# Side-chain swaps in a nanobody designed against a DUF4168 domain

The target is a DUF4168 domain-containing protein from an unclassified Moorena.

Target sequence: MVGCSSSPDPDPTAAIPTVASSEVKSQELKNYAKAVLAIDQNRQGVYEDIQELTKDKDKIVPEINCTQVKTIAALRRNIRDLAVNYCNRSKTIAESHDLTISRFNSITVSAQSDQKLQRRIHNELVRLQQN

Starting nanobody, numbered sequentially along the chain: QVQLVESGGSLVQPGGSLRLSCAASGRTSTINAIGWFRQAPGKEREFVAAIRWISGSTNYADSAKGRFTLSRDNTKNTVYLQMNSLKPDDTAVYYCAAEDLYRGLLSLPSYDYWGQGTQVTVSS

Predicted starting complex, target first:
Amino acid sequence: MVGCSSSPDPDPTAAIPTVASSEVKSQELKNYAKAVLAIDQNRQGVYEDIQELTKDKDKIVPEINCTQVKTIAALRRNIRDLAVNYCNRSKTIAESHDLTISRFNSITVSAQSDQKLQRRIHNELVRLQQN
Amino acid sequence: QVQLVESGGSLVQPGGSLRLSCAASGRTSTINAIGWFRQAPGKEREFVAAIRWISGSTNYADSAKGRFTLSRDNTKNTVYLQMNSLKPDDTAVYYCAAEDLYRGLLSLPSYDYWGQGTQVTVSS
């Protein structure tokens, strides 16, 4: 799970540190974009599996937050197993691209509001698709 | 913020075709996916189709497979839903929605941004 094992607190909702766009060097940005693409490819399949499991009770897939272990623990067992696997694979993918999960999460949170960082990441993702 | 505007809804006869558009503006570099949903009167909103912004990969609800095609204009921030072989059961308001990439990486999907909807009516 992306935030589950890396937090010293029992509730990992503590603020994730942000990083400035200039603190993300060119190679780290490229590694991050590769990890994002690989994680995104995996999550569509996980989303479809969860959607299948929810179709009889709810037509909307529940929101699952890898940094909030308690929200994952509250899910039905079969959905919870898929969510835990997704979060663990995402951590492994980030690490395979030379990012600690803590660093991956900091870049991700920073990109939610930093337009320069968003553009830099977007440009790398587009370049990866052209290959 | 991302803004979405749907267009192209109209009245069409059974067996006919219609193309819906979803134009995205604003902070579009944060978009992970554009999805189409529909809601008929008295029914819950249901998923129709989605396209991943980065890869262009598509997935379809069973009711749409083989009849609907989702595509993206590479030069624009616009997604098209081509609907063929339309049936009265396809009558609904069609909404496009966008999923935020960076929220999705930490959470499994939520569609945070929604268009106003466009009415599709299939009747003789």
């Amino acid at each position: 799970m992306v935030g589950c094992s890396s937090s010293p607190d029992p509730d990992p909702t503590a603020a994730i540190p942000t990083v400035a766009s200039s603190e993300v060097k060119s190679q780290e940005l490229k590694n991050y974009a590769k990890a994002v693409l690989a994680i995104d490819q995996n999550r569509q399949g996980v989303y479809e599996d969860i959607q299948e499991l929810t179709k009889d009770k709810d037509k909307i897939v529940p929101e699952i937050n890898c940094t909030q272990v308690k929200t994952i623990a509250a899910l039905r067992r079969n959905i919870r197993d898929l969510a835990v696997n997704y979060c663990n694979r995402s951590k492994t993918i980030a690490e395979s691209h030379d990012l600690t999960i803590s660093r991956f999460n900091s870049i991700t949170v920073s990109a939610q509001s930093d337009q320069k960082l968003q553009r830099r990441i977007h440009n790398e993702l587009v370049r990866l698709q052209q290959n | 913020q991302v803004q979405l505007v749907e267009s192209g809804g109209s009245l069409v006869q059974p067996g006919g075709s219609l193309r819906l558009s979803c134009a995205a503006s604003g902070r579009t570099s944060t978009i992970n996916a554009i999805g189409w949903f529909r809601q008929a009167p008295g029914k819950e909103r249901e998923f129709v189709a989605a396209i991943r912004w980065i890869s262009g990969s598509t997935n379809y609800a069973d009711s749409a497979k083989g009849r609907f095609t989702l595509s993206r204009d590479n030069t624009k921030n616009t997604v098209y839903l081509q609907m063929n072989s339309l049936k009265p059961d396809d009558t609904a308001v069609y909404y496009c929605a966008a999923e935020d990439l960076y929220r999705g990486l930490l959470s499994l999907p939520s569609y945070d941004y929604w268009g106003q909807g466009t009415q599709v009516t299939v009747s003789s």

All structures and binding effects here come from model predictions, and experiments might show something different.

## Trial 1: Thr30→Leu, Arg52→Ser, Arg103→Tyr, Leu108→Trp

The starting design is the first baseline. Its Thr30 (CDR1) touches target Gln118, and its Arg52 (CDR2) target Gln44. In CDR3, Arg103 forms a salt bridge with target Glu63, while Leu108 packs against target Arg43, Ile64 and Tyr86, pairing backbones with Ile64.

Predicted binding under these swaps is impaired. Trp108 reaches further hydrophobic residues, including target Ile50 and Ile79, but loses the backbone pairing. Ser52 hydrogen-bonds to target Asp40, while Leu30 and Tyr103 only graze the target. The extra packing apparently fails to offset the losses.

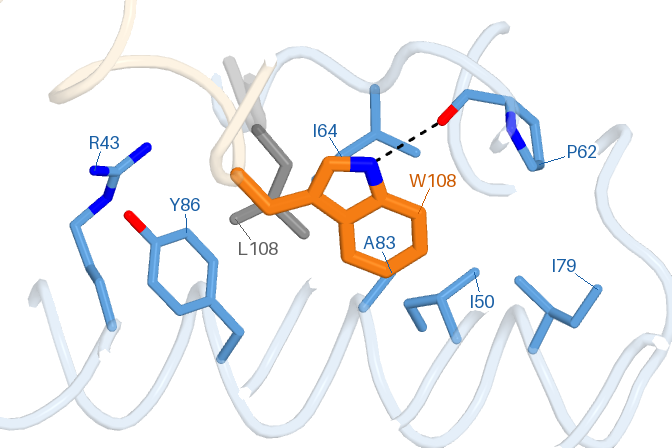
Leu108→Trp near target Arg43, Ile50, Ile64 and Tyr86, with the old side chain gray, the new one orange and target residues blue. These views use one predicted model apiece and draw its polar contacts as dashes; the description keeps to bonds found in a majority of the models.

## Trial 2: Glu99→Met, Leu106→Gln

Both sites lie in CDR3. Glu99 forms a salt bridge with target Arg43, and Leu106 rests on target Thr108 while pairing backbones with target Cys66.

These swaps probably leave the binder holding the target far less tightly. No reliable pose emerges, so new contacts are unknown. Methionine cannot form the salt bridge, a plausible cause, though Gln106 may contribute.

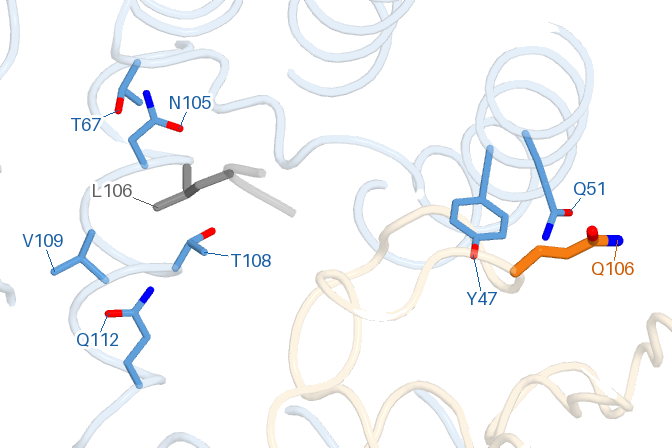
Leu106→Gln, laid onto the earlier design's pose, near target Thr67, Asn105 and Thr108.

## Trial 3: Ser29→Tyr, Leu106→Val

Ser29 in CDR1 touches target His122, and Leu106 contacts target Cys66 and Thr108.

The variant's computed binding is on par with the baseline's, which stays in place. Tyr29 adds contact with target Arg119. Val106 loses target Thr108 but keeps the backbone pairing, suggesting that leucine's side chain is dispensable here.

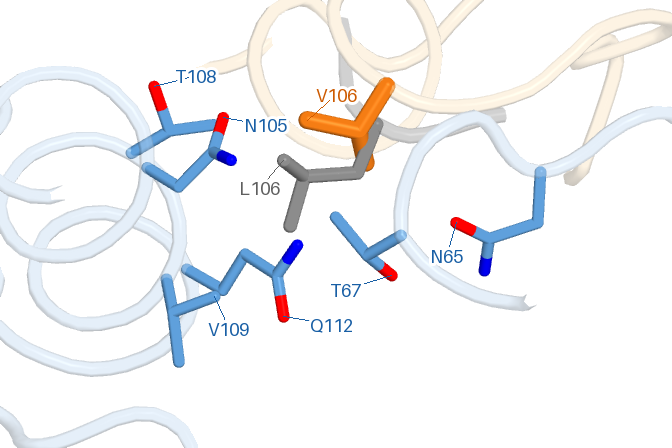
Leu106→Val near target Asn65, Thr67 and Thr108.

## Trial 4: Leu105→Thr, Pro109→Phe

In CDR3, Leu105 packs against target Val36, Ile39 and Thr108, and Pro109 against target Tyr47.

Together, the swaps are predicted to be neutral for binding, and neither is kept. Phe109 extends to target Ile50, Val61 and Ile64. The smaller Thr105 touches target Phe104 but gives up Val36 and Ile39, so a hydrophobic gain and loss may cancel.

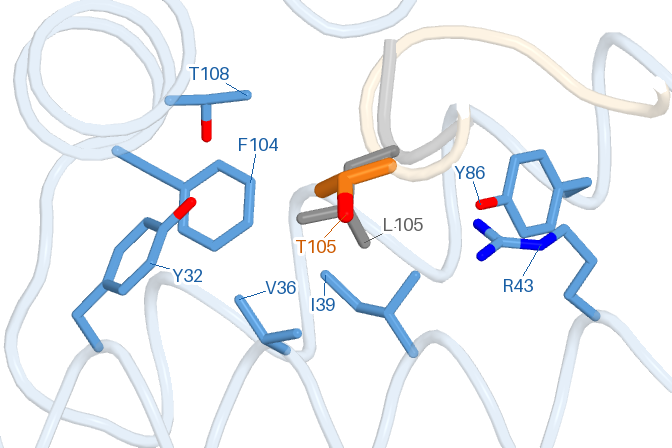
Leu105→Thr near target Val36, Ile39, Phe104 and Thr108.

## Trial 5: Ile54→Leu, Ser110→Thr

Ile54 in CDR2 rests on target Leu125 and Gln129, while Ser110 in CDR3 has no steady partner.

Modelled engagement of the target is essentially unchanged, and the baseline stands. Leu54 adds target Leu37 and Asp40, and Thr110 touches target Glu63. Both swaps preserve side-chain character, which may explain why the added contacts matter little.

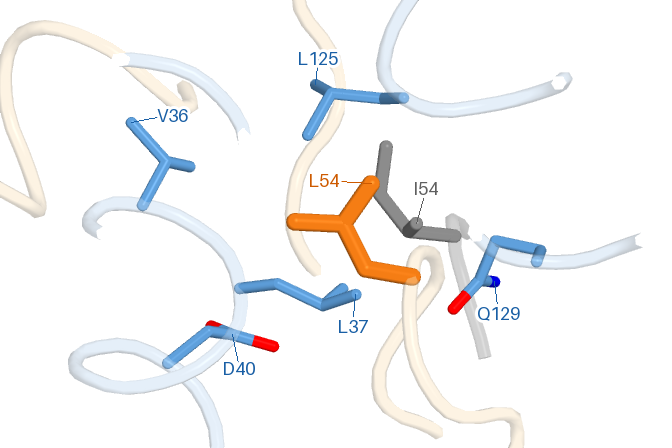
Ile54→Leu near target Leu37, Asp40, Leu125 and Gln129.

## Trial 6: Tyr102→Arg, Leu106→Phe

Tyr102 in CDR3 sits among target Thr108, Ala111, Gln112 and Ile121. Leu106 contacts target Cys66 and Thr108.

In this binder, the pair sharply reduces predicted binding, and no dependable pose is found. A flexible, charged arginine probably suits the partly hydrophobic site of Tyr102 poorly, although the effect of Phe106 cannot be separated.

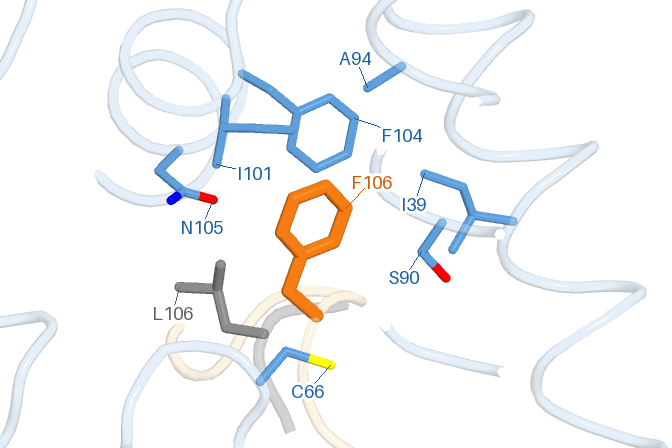
Leu106→Phe near target Ile39, Cys66, Ile101 and Phe104.

## Trial 7: Arg52→Trp, Pro109→Phe

Arg52 touches target Gln44, and Pro109 lies against target Tyr47.

Predicted binding under these swaps is improved, and the variant becomes the baseline. Trp52 covers target Arg43 and Gln44, while Phe109 packs against target Val46, Tyr47 and Val61. Both rings plausibly bury more of the same target helix, and tryptophan removes a positive charge near target Arg43. Binder framework residue Phe37 also gains contact with target Ile60.

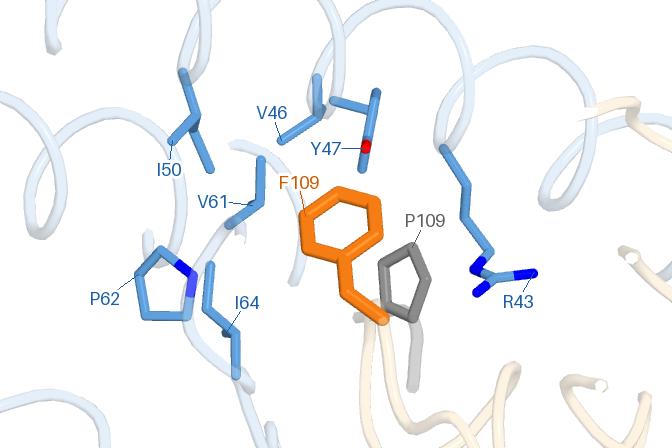
Pro109→Phe near target Val46, Tyr47 and Val61.

## Trial 8: Ser55→Arg, Ser57→Pro, Tyr102→His, Ser110→Ala

In CDR2, Ser55 hydrogen-bonds to target Gln44, which Ser57 brushes. Tyr102 packs against target Thr108, Ala111, Gln112 and Ile121, and Ser110 now touches target Glu63.

The binder probably grips the target much less tightly with these swaps. Arg55 bonds to target Gln44 through its backbone, Pro57 touches target Glu48, and Ala110 retains target Glu63. His102 keeps only target Ala111, so its smaller, more polar ring is the leading suspect.

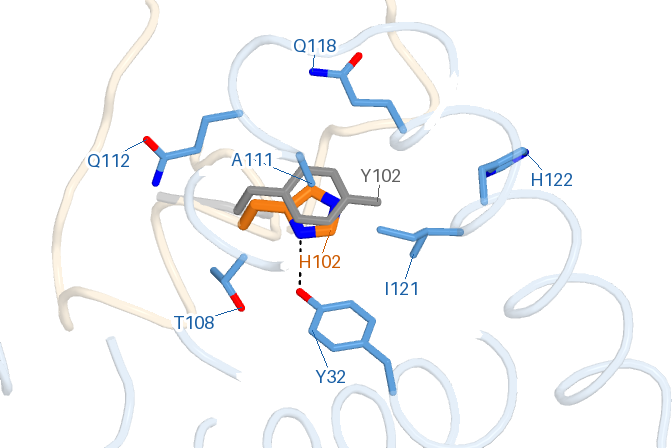
Tyr102→His near target Thr108, Ala111, Gln112 and Ile121.

## Trial 9: Ser29→Asp, Trp52→Thr, Leu106→Tyr, Phe109→Tyr

Ser29 touches target His122, and Trp52 covers target Arg43 and Gln44. Leu106 contacts target Cys66, Asn105 and Thr108, and Phe109 target Val46, Tyr47 and Val61.

This variant's computed binding is weaker than the baseline's. Asp29 stays on target His122, and Tyr106 keeps its backbone pairing while shifting to target Thr67. Thr52 loses target Arg43 and Tyr109 loses target Val46, so thinner packing along that helix may be responsible.

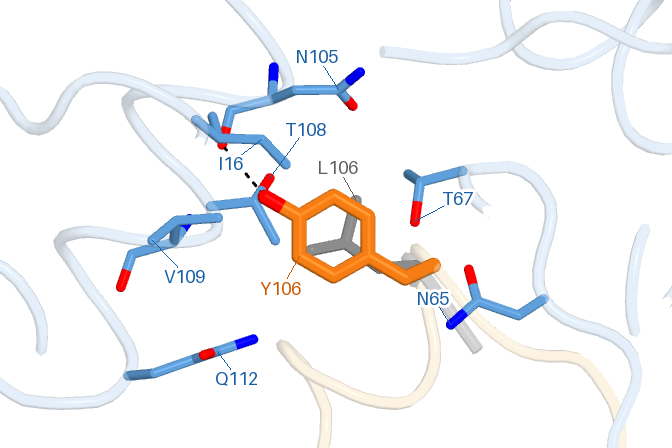
Leu106→Tyr near target Thr67, Asn105 and Thr108.

## Trial 10: Ser55→Asp, Glu99→Gln

Ser55 hydrogen-bonds to target Gln44, and Glu99 pairs its charge with target Arg43.

The combination is predicted to be detrimental to binding. Asp55 scarcely reaches target Gln44, and Gln99 offers target Arg43 a neutral hydrogen bond in place of the salt bridge. Either loss could matter, but together with trial 2, this points to a preference for negative charge at binder position 99.

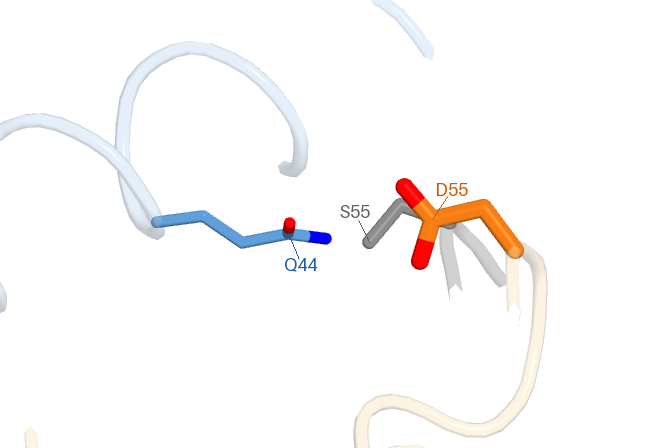
Ser55→Asp beside target Gln44.

## Trial 11: Tyr102→Leu, Phe109→Pro

Tyr102 occupies the site between target Thr108 and Ile121, while Phe109 packs against target Val46, Tyr47 and Val61.

Modelled engagement of the target wanes steeply. Leu102 retains target Ala111 and a backbone hydrogen bond to target Gln112, but loses Thr108 and Ile121. Pro109 loses target Val46. Removing both rings probably leaves two hydrophobic patches poorly covered.

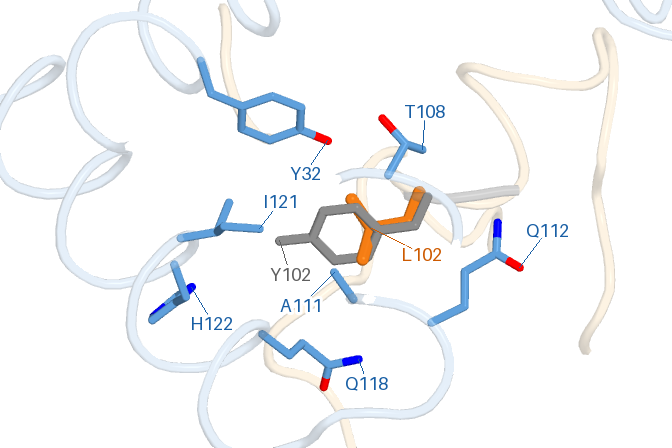
Tyr102→Leu near target Thr108, Ala111, Gln112 and Ile121.

## Trial 12: Ser29→Asp, Ser57→Arg, Tyr102→Phe, Leu106→Gly

Ser29 touches target His122, and Ser57 grazes target Gln44. Tyr102 contacts target Thr108, Ala111, Gln112 and Ile121, and Leu106 target Cys66, Asn105 and Thr108.

These swaps boost predicted binding, and all four enter the baseline. Arg57 forms a salt bridge with target Glu48, and Asp29 adds a backbone hydrogen bond to target His122. Phe102 holds target Ala111 and Ile121 without a hydroxyl, and Gly106 pairs with target Cys66 without a side chain. The new charge pair plausibly helps, though no swap is tested alone.

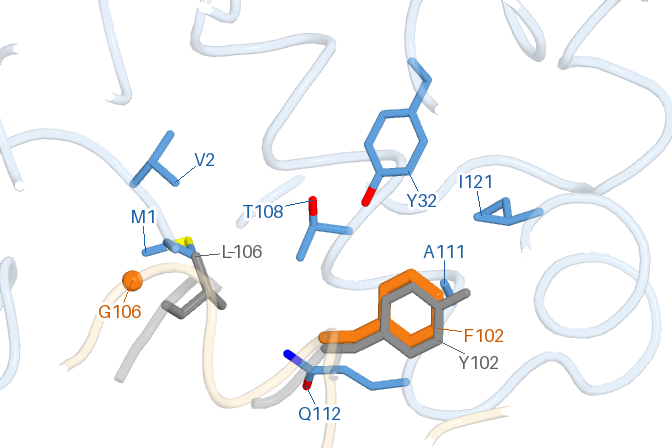
Tyr102→Phe and Leu106→Gly near target Met1, Thr108, Ala111 and Ile121.

## Trial 13: Gly104→Arg, Gly106→Ser

Both CDR3 glycines make backbone hydrogen bonds, Gly104 to target Arg43 and Gly106 to target Cys66.

Predicted binding under this pair is severely impaired. Both bonds survive, Arg104 adds a salt bridge with target Glu63, and Ser106 bonds to target Met1, so the new contacts do not explain the result. Position 106 has accepted larger residues, hinting that the loop needs glycine's flexibility at 104 or that arginine there is repelled by target Arg43.

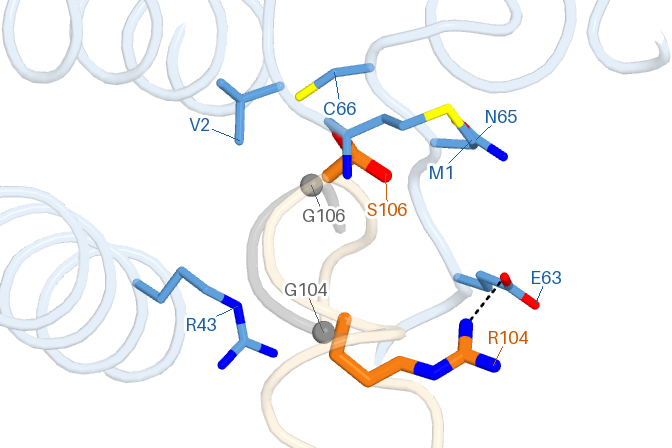
Gly104→Arg and Gly106→Ser near target Met1, Arg43, Glu63 and Cys66.

## Trial 14: Asn32→Gly, Arg103→Ile

Asn32 in CDR1 hydrogen-bonds to target Asp40. Arg103 now rests on target Gln112, without its original salt bridge.

The swaps probably leave the binder holding the target more tightly, and both are carried forward. Gly32 gives up the hydrogen bond, and Ile103 keeps target Gln112, which hardly accounts for a gain. The benefit may be indirect, since binder Phe47 gains packing against target Tyr47 and Ile60, and binder Asp29 reaches target Gln118.

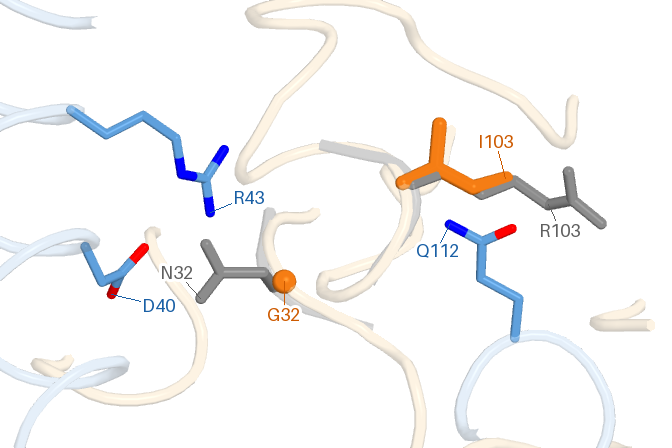
Asn32→Gly and Arg103→Ile near target Asp40, Arg43 and Gln112.

## Trial 15: Leu101→Arg, Leu105→Asp

Both CDR3 leucines touch target Val36. Leu105 also packs against target Ile39 and Phe104, and its backbone bonds to target Tyr86.

Computed binding for this variant is far weaker than the baseline's. Arg101 moves to target Leu125, while Asp105 leaves its pocket to hydrogen-bond with target Asn65 and Thr67. Charged groups are costly to bury, which likely drives both away from this hydrophobic patch.

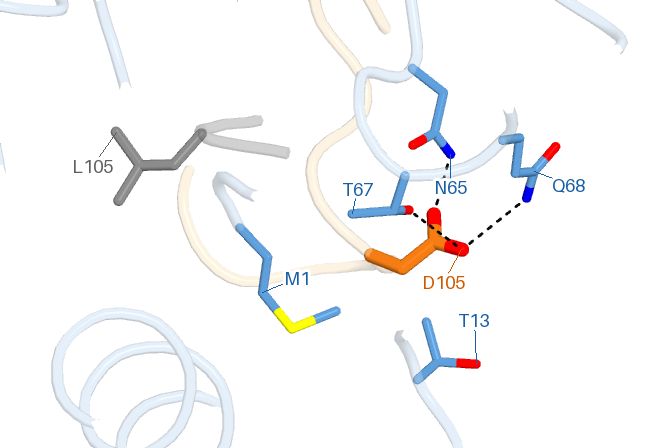
Leu105→Asp, with the old binder laid onto the new pose, near target Asn65, Thr67 and Gln68.

## Trial 16: Gly106→Thr, Phe109→Leu

Gly106 pairs backbones with target Cys66, and Phe109 spans target Val46, Tyr47, Val61 and Ile64.

These swaps are predicted to harm binding. Thr106 preserves the pairing, but Leu109 retains only target Tyr47. Leucine appears unable to bridge the target's helix and neighbouring loop as phenylalanine does.

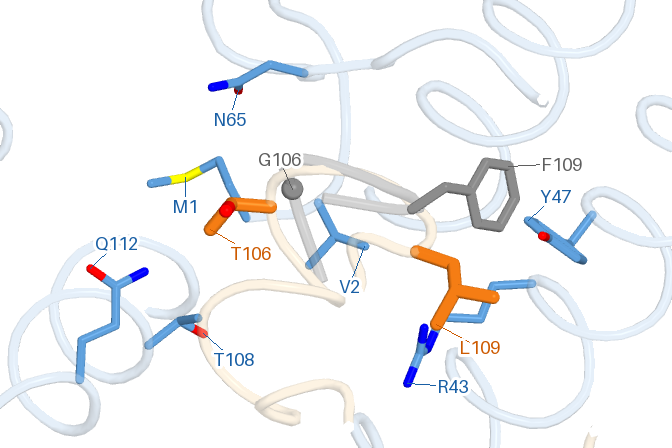
Gly106→Thr and Phe109→Leu near target Arg43, Tyr47, Asn65 and Thr108.

## Trial 17: Leu105→Phe, Gly106→Tyr

Leu105 sits against target Val36, Ile39 and Phe104, and Gly106 bonds to target Cys66.

Modelled engagement of the target persists at about the same level, so the baseline is retained. Phe105 keeps leucine's partners and adds target Thr108. Tyr106 maintains the backbone pairing, touches target Thr67 and hydrogen-bonds to target Gln112. Both sites seem to accommodate a ring, with no net benefit.

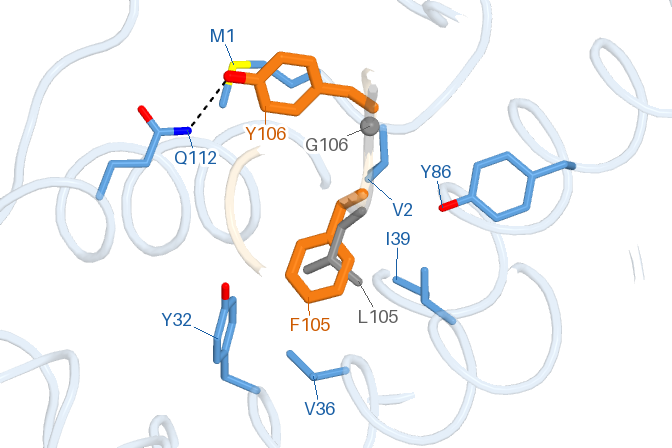
Leu105→Phe and Gly106→Tyr near target Val36, Ile39, Tyr86 and Gln112.

## Trial 18: Phe102→Leu, Ser107→Asp

Phe102 packs against target Ala111, Gln112 and Ile121, while Ser107 in CDR3 lightly touches target Ile64 and Asn65.

The pair greatly reduces predicted binding. Leu102 keeps target Ile121 but shifts from Ala111 toward Val36, and Asp107 hydrogen-bonds to target Asn65. Binder Arg27 also loses its target contacts. As in trial 11, leucine seems a poor substitute for the ring, though the added charge may share the cost.

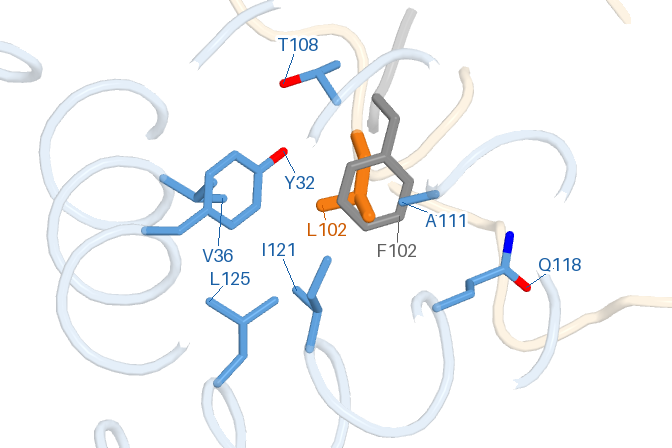
Phe102→Leu near target Val36, Ala111 and Ile121.

## The resulting design

The best design comes from trial 14 and is predicted to bind far better than the start, with a confidently modelled interface. It carries Ser29→Asp, Asn32→Gly, Arg52→Trp, Ser57→Arg, Tyr102→Phe, Arg103→Ile, Leu106→Gly and Pro109→Phe.

Final sequence: QVQLVESGGSLVQPGGSLRLSCAASGRTDTIGAIGWFRQAPGKEREFVAAIWWISGRTNYADSAKGRFTLSRDNTKNTVYLQMNSLKPDDTAVYYCAAEDLFIGLGSLFSYDYWGQGTQVTVSS

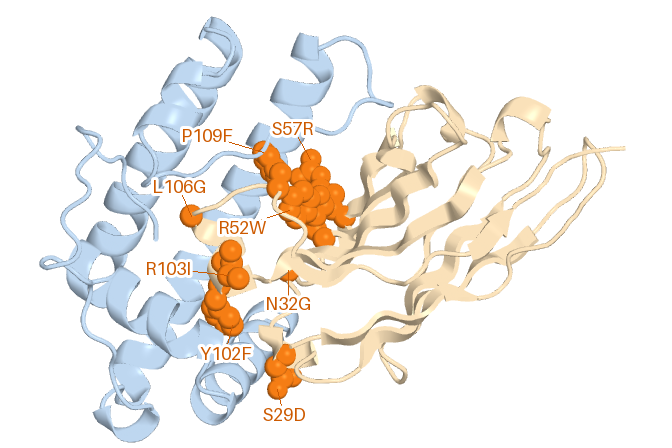
The whole final complex, with the target pale blue, the binder pale orange and side chains that differ from the start as orange spheres.

## What the target wants from a binder

Because every trial combines swaps, these preferences are inferences. The predictions favor an interface carried by hydrophobic CDR3 side chains. Binder position 102 needs a six-membered aromatic ring, phenylalanine or tyrosine, against target Ala111 and Ile121. Position 109 prefers phenylalanine across target Val46, Tyr47 and Val61, supported by Trp52 on the same helix. Leucine at 101 and leucine or phenylalanine at 105 suit the patch around target Val36.

The favored polar contacts pair binder Glu99 with target Arg43, Arg57 with target Glu48, Asp29 with target Arg119, and Ser55 with target Gln44. The backbones of binder residues 106 and Leu108 pair with target Cys66 and Ile64, and the side chain at 106 can vary widely.

The predictions argue against arginine, histidine or leucine at binder position 102, charges at 101 and 105, neutralizing Glu99, shrinking Trp52 or Phe109, and, more tentatively, replacing Gly104 or enlarging Leu108. Extra contacts alone are no assurance of tighter predicted binding.